The target is a bacterial PPOX class F420-dependent oxidoreductase of the TIGR03668 family.

Target sequence: MKLTPQAIEHLLDHWPVARLGTLAEDGRPHQIPVVFVRCGEALWTPIDGKPKAGGLLARTRNVRRDPKVSLLLDHYEDDWKRLWWLRVDGSAEVHNPADPEADPEIAPVLAALRHKYPQYRDVPLLSGRPTLIRVQTLDVQSWCAAPEAFAAA

Starting minibinder sequence: GAADEERARRLKILVLALRADFFDDEPEDAPAIAESSIERVLSFLQAAGGPLTPEEERLVRDLFEQLFASAPGASDAEFERRFEEFRRRIGR

The predicted pose of the binder on its target:
């Protein structure tokens, strides 16, 4: 059965780790775990910039080449009545704010990230060249094994 | 207790994100352990429990060496096992 709209909103606001899917240069699916937050009508994921010696992360190059992305939230456990997944299919863009804390578009995103992940109140959320990926939702697909599958932890 | 479990969960999410960024690095560069990533974990632990001893700092560095020595395709169970061993040894 599908997740309810309320369950989808709850998961987007509270689920801690998603899998970001991007397209590599050769068309191979590329998947990585990310932290993320819902801010307004977009989803945002922060990424660490490389130290001075490096280039870009693969997800950044992939998004710049082809903005088609997916974000998968899922729950597996041995009690299969508690299984669910939520997939957001979207279009992404890379943001490199010069001063993220003063940027009127980015500052609310940083506040939302620190609210969802309190550890970022004690440690830097961004380092190196500040980079975030914004995902505009184009489609949402979901499944759950039973109505109570995603019961709150 | 419950506060300890919540802090451990927040630290695990932080470490998972830092490891994911390391393996998503530029393919032609030889990856190096980023000191900024180690420093973020040290700062997190210091904020909760005060200054770290040299032994505690060594345990954090050992965790990163183990996690970065794992193949990029290492399972979530491998990450969980290494993190739980680290948590047990550091005691914070």

All structures and binding outcomes here are computed predictions, with no experiment behind them.

## Variant 1: P27D and S37H

Two changes, P27D and S37H, are made to the binder, and predicted binding stays about the same. Both lie in helix 2. Position 27 trades a glancing contact with target Arg61 for one with Gly55, while neither side chain at 37 steadily touches the target. The starting design remains the incumbent, the best design so far.

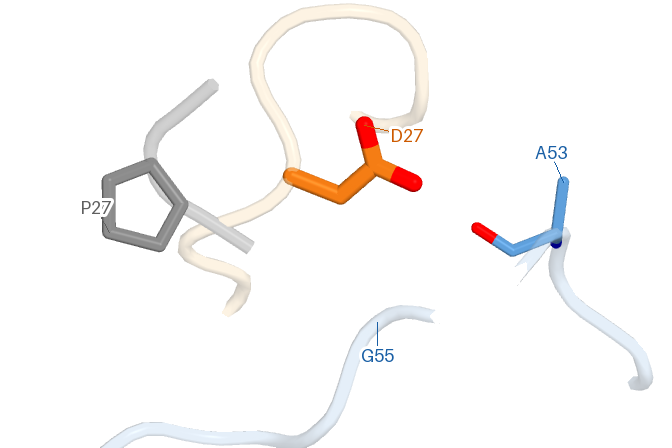
P27D near target Ala53 and Gly55, with the old binder overlaid on the new pose, the old side chain gray, the new orange and target residues blue. Here and below, any dashes link polar atoms that lie close in one sampled model; only those that persist from model to model count as bonds in the text.

## Variant 2: A17Y and D24W

A17Y with D24W is predicted to be strongly affinity-reducing. In binder helix 1, Ala17 only grazes the target, but Asp24 hydrogen-bonds to target His30 and forms a salt bridge with Arg59. Tryptophan cannot replace that charge pairing, though either bulky newcomer could be at fault. No reliable bound structure emerges, and both changes are dropped.

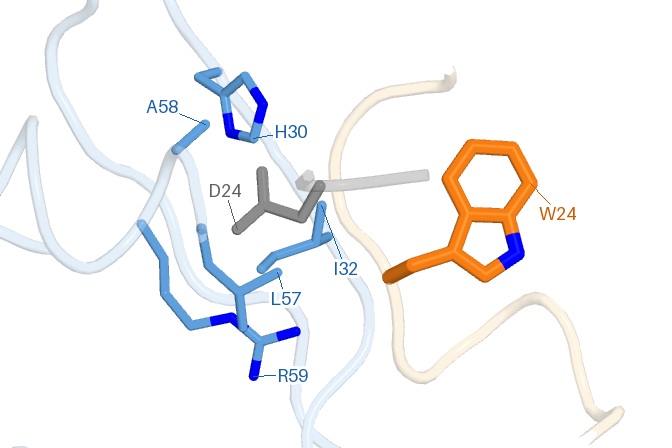
D24W among target His30, Ile32, Leu57, Ala58 and Arg59.

## Variant 3: I13L and L14Y

For I13L with L14Y, modelled binding shows a large loss relative to the incumbent. On helix 1, Ile13 rests against target Tyr117, and Leu14 against target Tyr120 and Val123. Altered branching or an added ring may spoil this hydrophobic fit, but the variant cannot be placed confidently enough to tell.

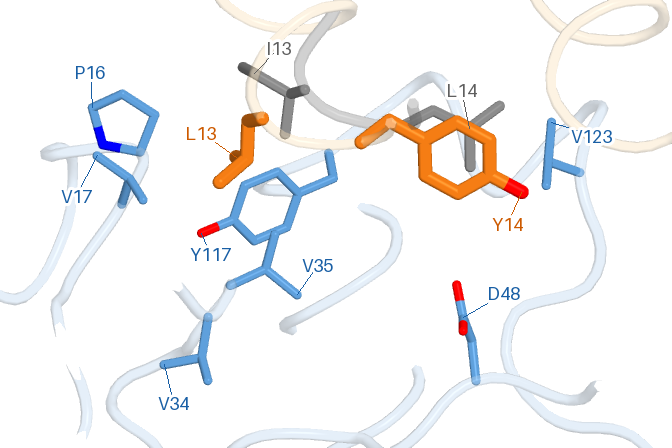
I13L and L14Y with nearby target residues, including Val17, Tyr117 and Val123.

## Variant 4: S36F

S36F in the binder greatly weakens predicted binding. Ser36, on helix 2, only brushes target Asp48. A large nonpolar ring may fit poorly beside that carboxylate, although there is no dependable pose to confirm it. Even a lightly contacting position can be sensitive.

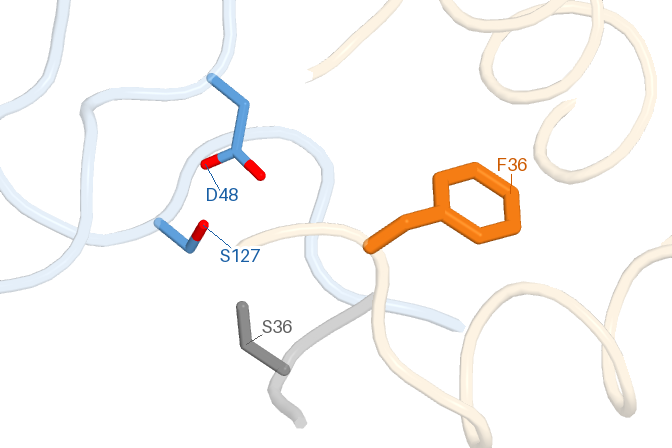
S36F overlaid on the earlier pose, near target Asp48 and Ser127.

## Variant 5: I13A and S36T

I13A with S36T is flagged for a large predicted affinity loss. Alanine removes most of the side chain that meets target Tyr117, while threonine adds a branch near target Asp48. Either could matter, and the variant's placement is too uncertain to separate them.

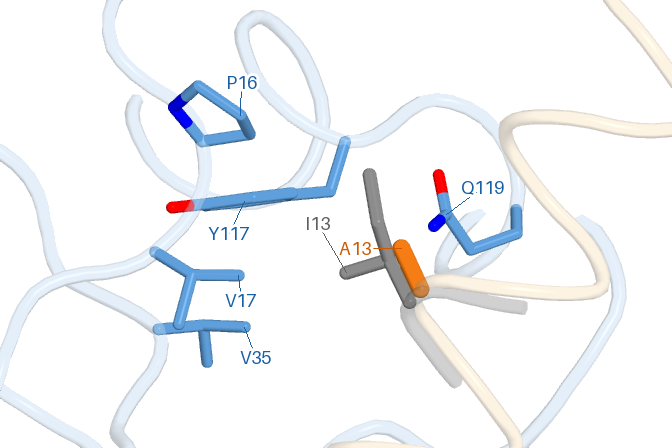
I13A overlaid on the earlier pose, near target Pro16, Val17 and Tyr117.

## Variant 6: D76P

The binder receives D76P, and the computed outcome for binding is a steep decline. Asp76, on helix 4, forms a salt bridge with target Arg19. Proline removes the charge and also constrains the backbone, either of which might explain why no convincing complex is found.

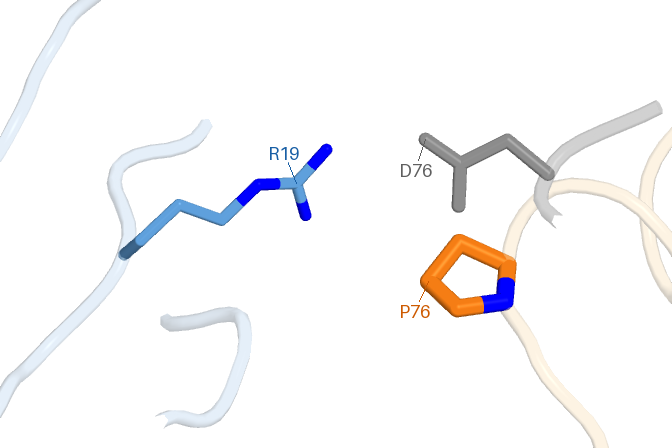
D76P overlaid on the earlier pose, beside target Arg19.

## Variant 7: D76F

D76F is predicted to be strongly affinity-reducing. Phenylalanine lacks proline's backbone restrictions, yet again no reliable pose results. Both replacements remove the carboxylate that pairs with target Arg19, suggesting that this salt bridge matters.

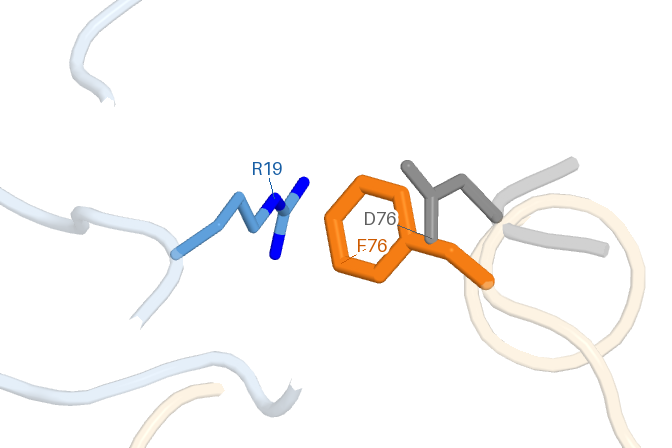
D76F overlaid on the earlier pose, beside target Arg19.

## Variant 8: D21G and E26L

With D21G and E26L, expected binding falls far below the incumbent's. Asp21 in helix 1 pairs with target Arg59, and Glu26 in the following loop with target Arg61. Both charges disappear, and glycine may also loosen the helix. The binding mode becomes uncertain, and the starting design stays in place.

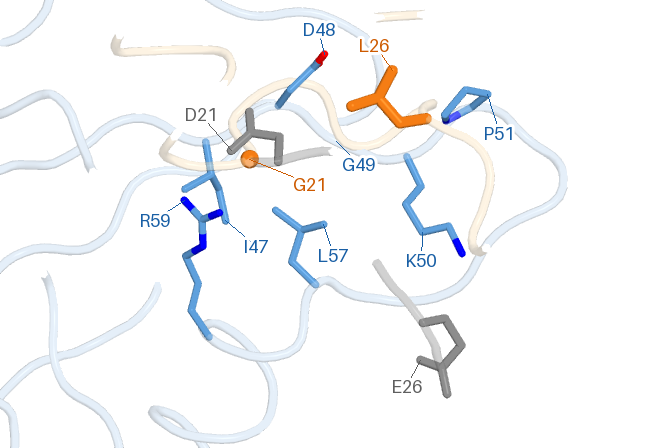
D21G and E26L overlaid on the earlier pose, with target residues including Asp48, Leu57 and Arg59.

## Variant 9: R10Q

R10Q in the binder greatly strengthens predicted binding. On helix 1, Gln10 keeps arginine's packing against target Pro118 and Gln119 and its backbone hydrogen bond to Gln119. The new contact lies a turn away, where binder Arg7 forms a salt bridge with target Asp122. Removing a neighbouring positive charge may help Arg7 settle there, though this need not explain the whole gain. This variant becomes the incumbent.

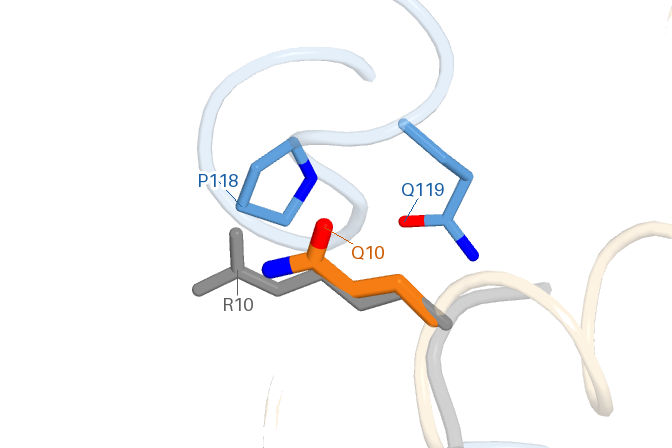
R10Q beside target Pro118 and Gln119.

## Variant 10: R40T and S43Q

R40T with S43Q is flagged for a predicted affinity gain. On helix 2, Thr40 still touches target Val123 but gives up arginine's salt bridge to Asp48 and hydrogen bond to Ser127. Binder Gln43 reaches farther than serine, packing against target Val123 and hydrogen-bonding to the backbone of Asp122. Binder Ser36 also meets target Lys50. The additions seem to outweigh the losses, and both changes are carried forward.

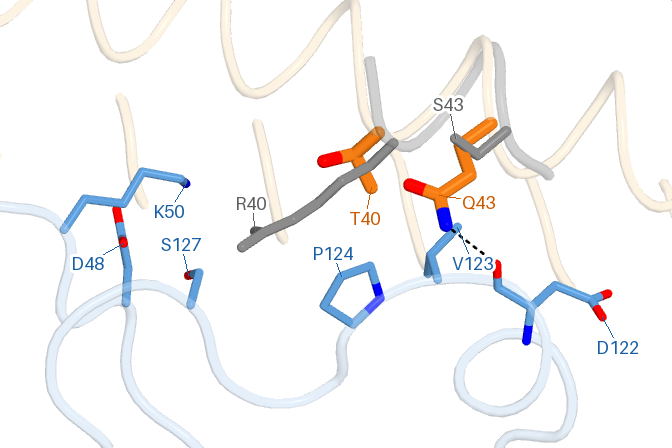
R40T and S43Q with target Asp48, Lys50, Asp122, Val123 and Ser127.

## Variant 11: D24Y

The change D24Y is made, and predicted binding declines sharply. Binder Asp24 engages target His30 and both the side chain and backbone of Arg59. A bulky, neutral tyrosine probably cannot reproduce this compact network. No trustworthy pose is obtained, and the incumbent stands.

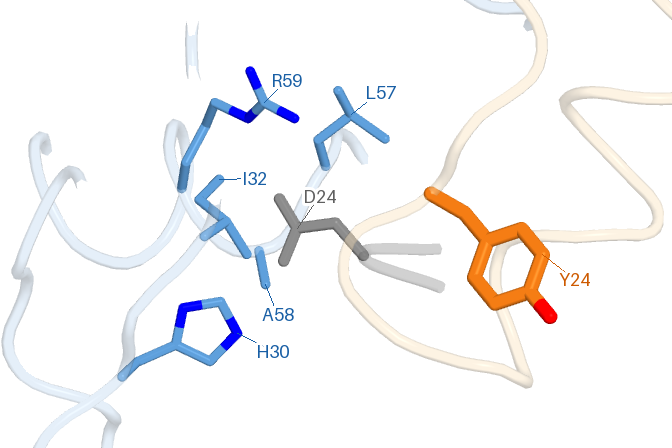
D24Y among target His30, Ile32, Leu57, Ala58 and Arg59.

## Variant 12: D24M

D24M is computed to be strongly affinity-reducing. Flexible methionine might seem suited to target Ile32 and Leu57, but it too yields no settled complex. Every replacement tried at binder position 24 is larger and uncharged, so aspartate's size, charge or both appear important.

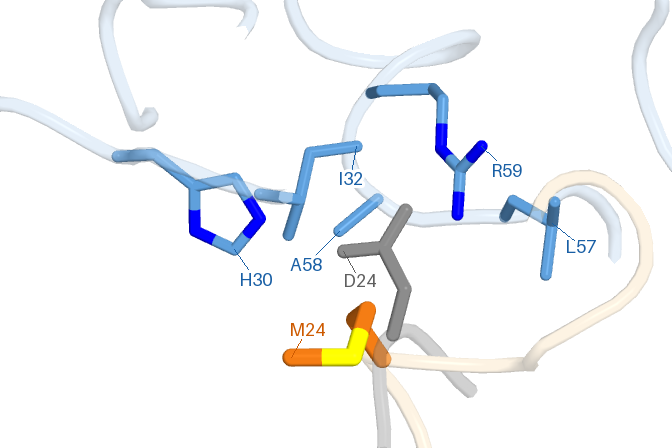
D24M overlaid on the earlier pose, near target His30, Ile32, Leu57 and Arg59.

## Variant 13: A17I and D25S

For A17I with D25S, modelled binding shows a gain over the incumbent. Where Ala17 hardly reaches the target, Ile17 packs against target Val34 and Val35, plausibly filling spare hydrophobic space. In the binder loop, Ser25 gives up the salt bridge that the incumbent's Asp25 makes with target Lys52, and only skims Leu57. Binder Asp24 also loses its packing against target Arg59. Both changes are kept, although their separate effects are unknown.

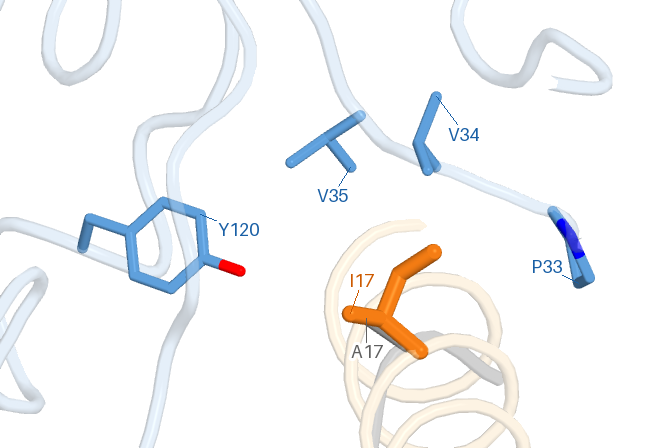
A17I near target Pro33, Val34, Val35 and Tyr120.

## Variant 14: I17L and E26L

Together, I17L and E26L weaken predicted binding. Leu17 still meets target Val34 and Val35, but binder Ile13 and Leu14 lose their packing against target Tyr117 and Tyr120, respectively. Binder Leu26 touches target Arg61 without glutamate's salt bridge. Disturbed helix packing or lost charge pairing could be responsible, and neither change is kept.

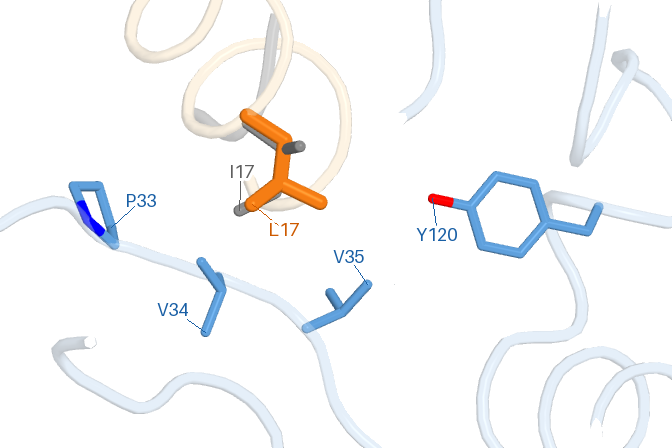
I17L near target Pro33, Val34, Val35 and Tyr120.

## Variant 15: Q10R and L16I

Q10R with L16I is flagged as making little difference to predicted affinity. Arg10 keeps glutamine's contacts, but the bridge from binder Arg7 to target Asp122 disappears. On the same helix, Ile16 retains leucine's contact with target Pro33 and loses Val17. The contacts do not explain why this pair costs so little when R10Q earlier gains so much; the surrounding sequence may matter. The incumbent stays.

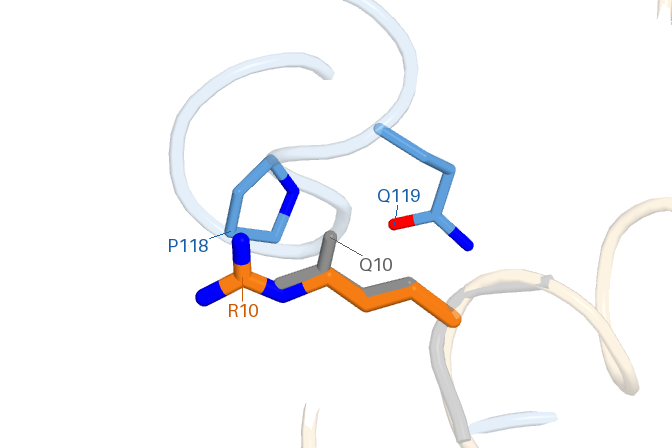
Q10R beside target Pro118 and Gln119.

## Variant 16: D29V and A32Y

D29V and A32Y are introduced, and expected binding is essentially unchanged. In helix 2, position 29 swaps a faint contact with target Ala53 for packing against Leu56, while position 32 loses its light touch on target Pro51. Binder Glu26 gains packing and a backbone hydrogen bond with target Leu56, but binder Asp24 loses a hydrogen bond to the backbone of target Ala58. These shifts may offset one another, and the incumbent is retained.

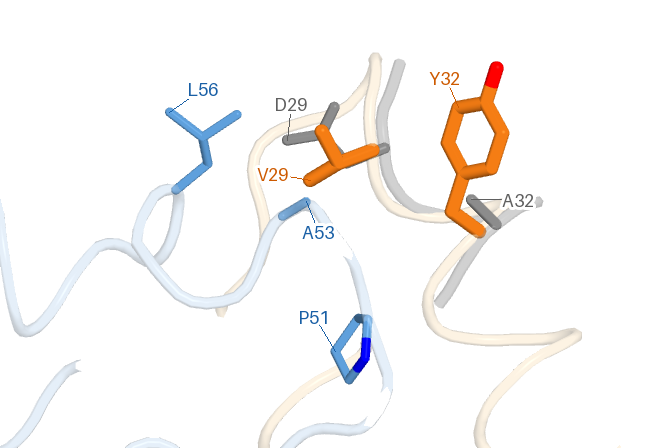
D29V and A32Y near target Pro51, Ala53 and Leu56.

## What the predictions favor

The best design carries R10Q, A17I, D25S, R40T and S43Q, and its predicted binding is far better than that of the start.

Final sequence: GAADEERARQLKILVLILRADFFDSEPEDAPAIAESSIETVLQFLQAAGGPLTPEEERLVRDLFEQLFASAPGASDAEFERRFEEFRRRIGR

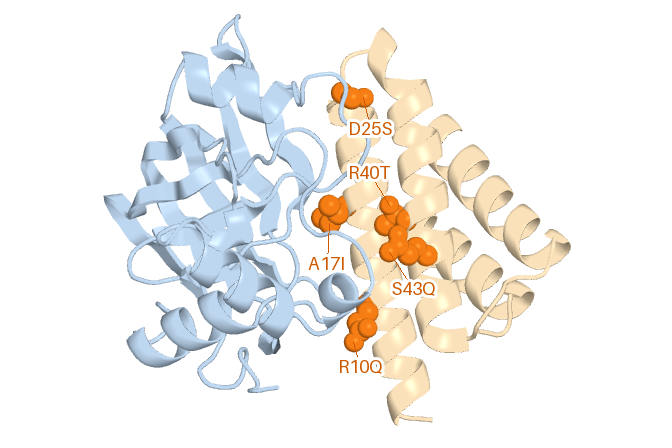
The final complex, with the target pale blue, the binder pale orange and side chains that differ from the start as orange spheres.

The predictions favor acidic binder residues facing the target's arginines: Asp21 and Asp24 at Arg59, Glu26 at Arg61, and Asp76 at Arg19. The evidence is clearest for Asp24 and Asp76, each replaced on its own.

They also favor aliphatic side chains at binder positions 13, 14, 16 and 17, covering target Val17, Pro33 to Val35, Tyr117, Tyr120 and Val123. Near the target's Pro118 to Val123 stretch, the preferred binder has neutral Gln10, Thr40 and Gln43, with Arg7 pairing with target Asp122, although the advantage of Gln10 appears to depend on context.

The predictions argue against removing the binder's carboxylates at 24 or 76, or placing a bulky ring at 36. Tyrosine at 14 or 17 and leucine at 13, 17 or 26 also warrant caution, though each is seen only alongside another change.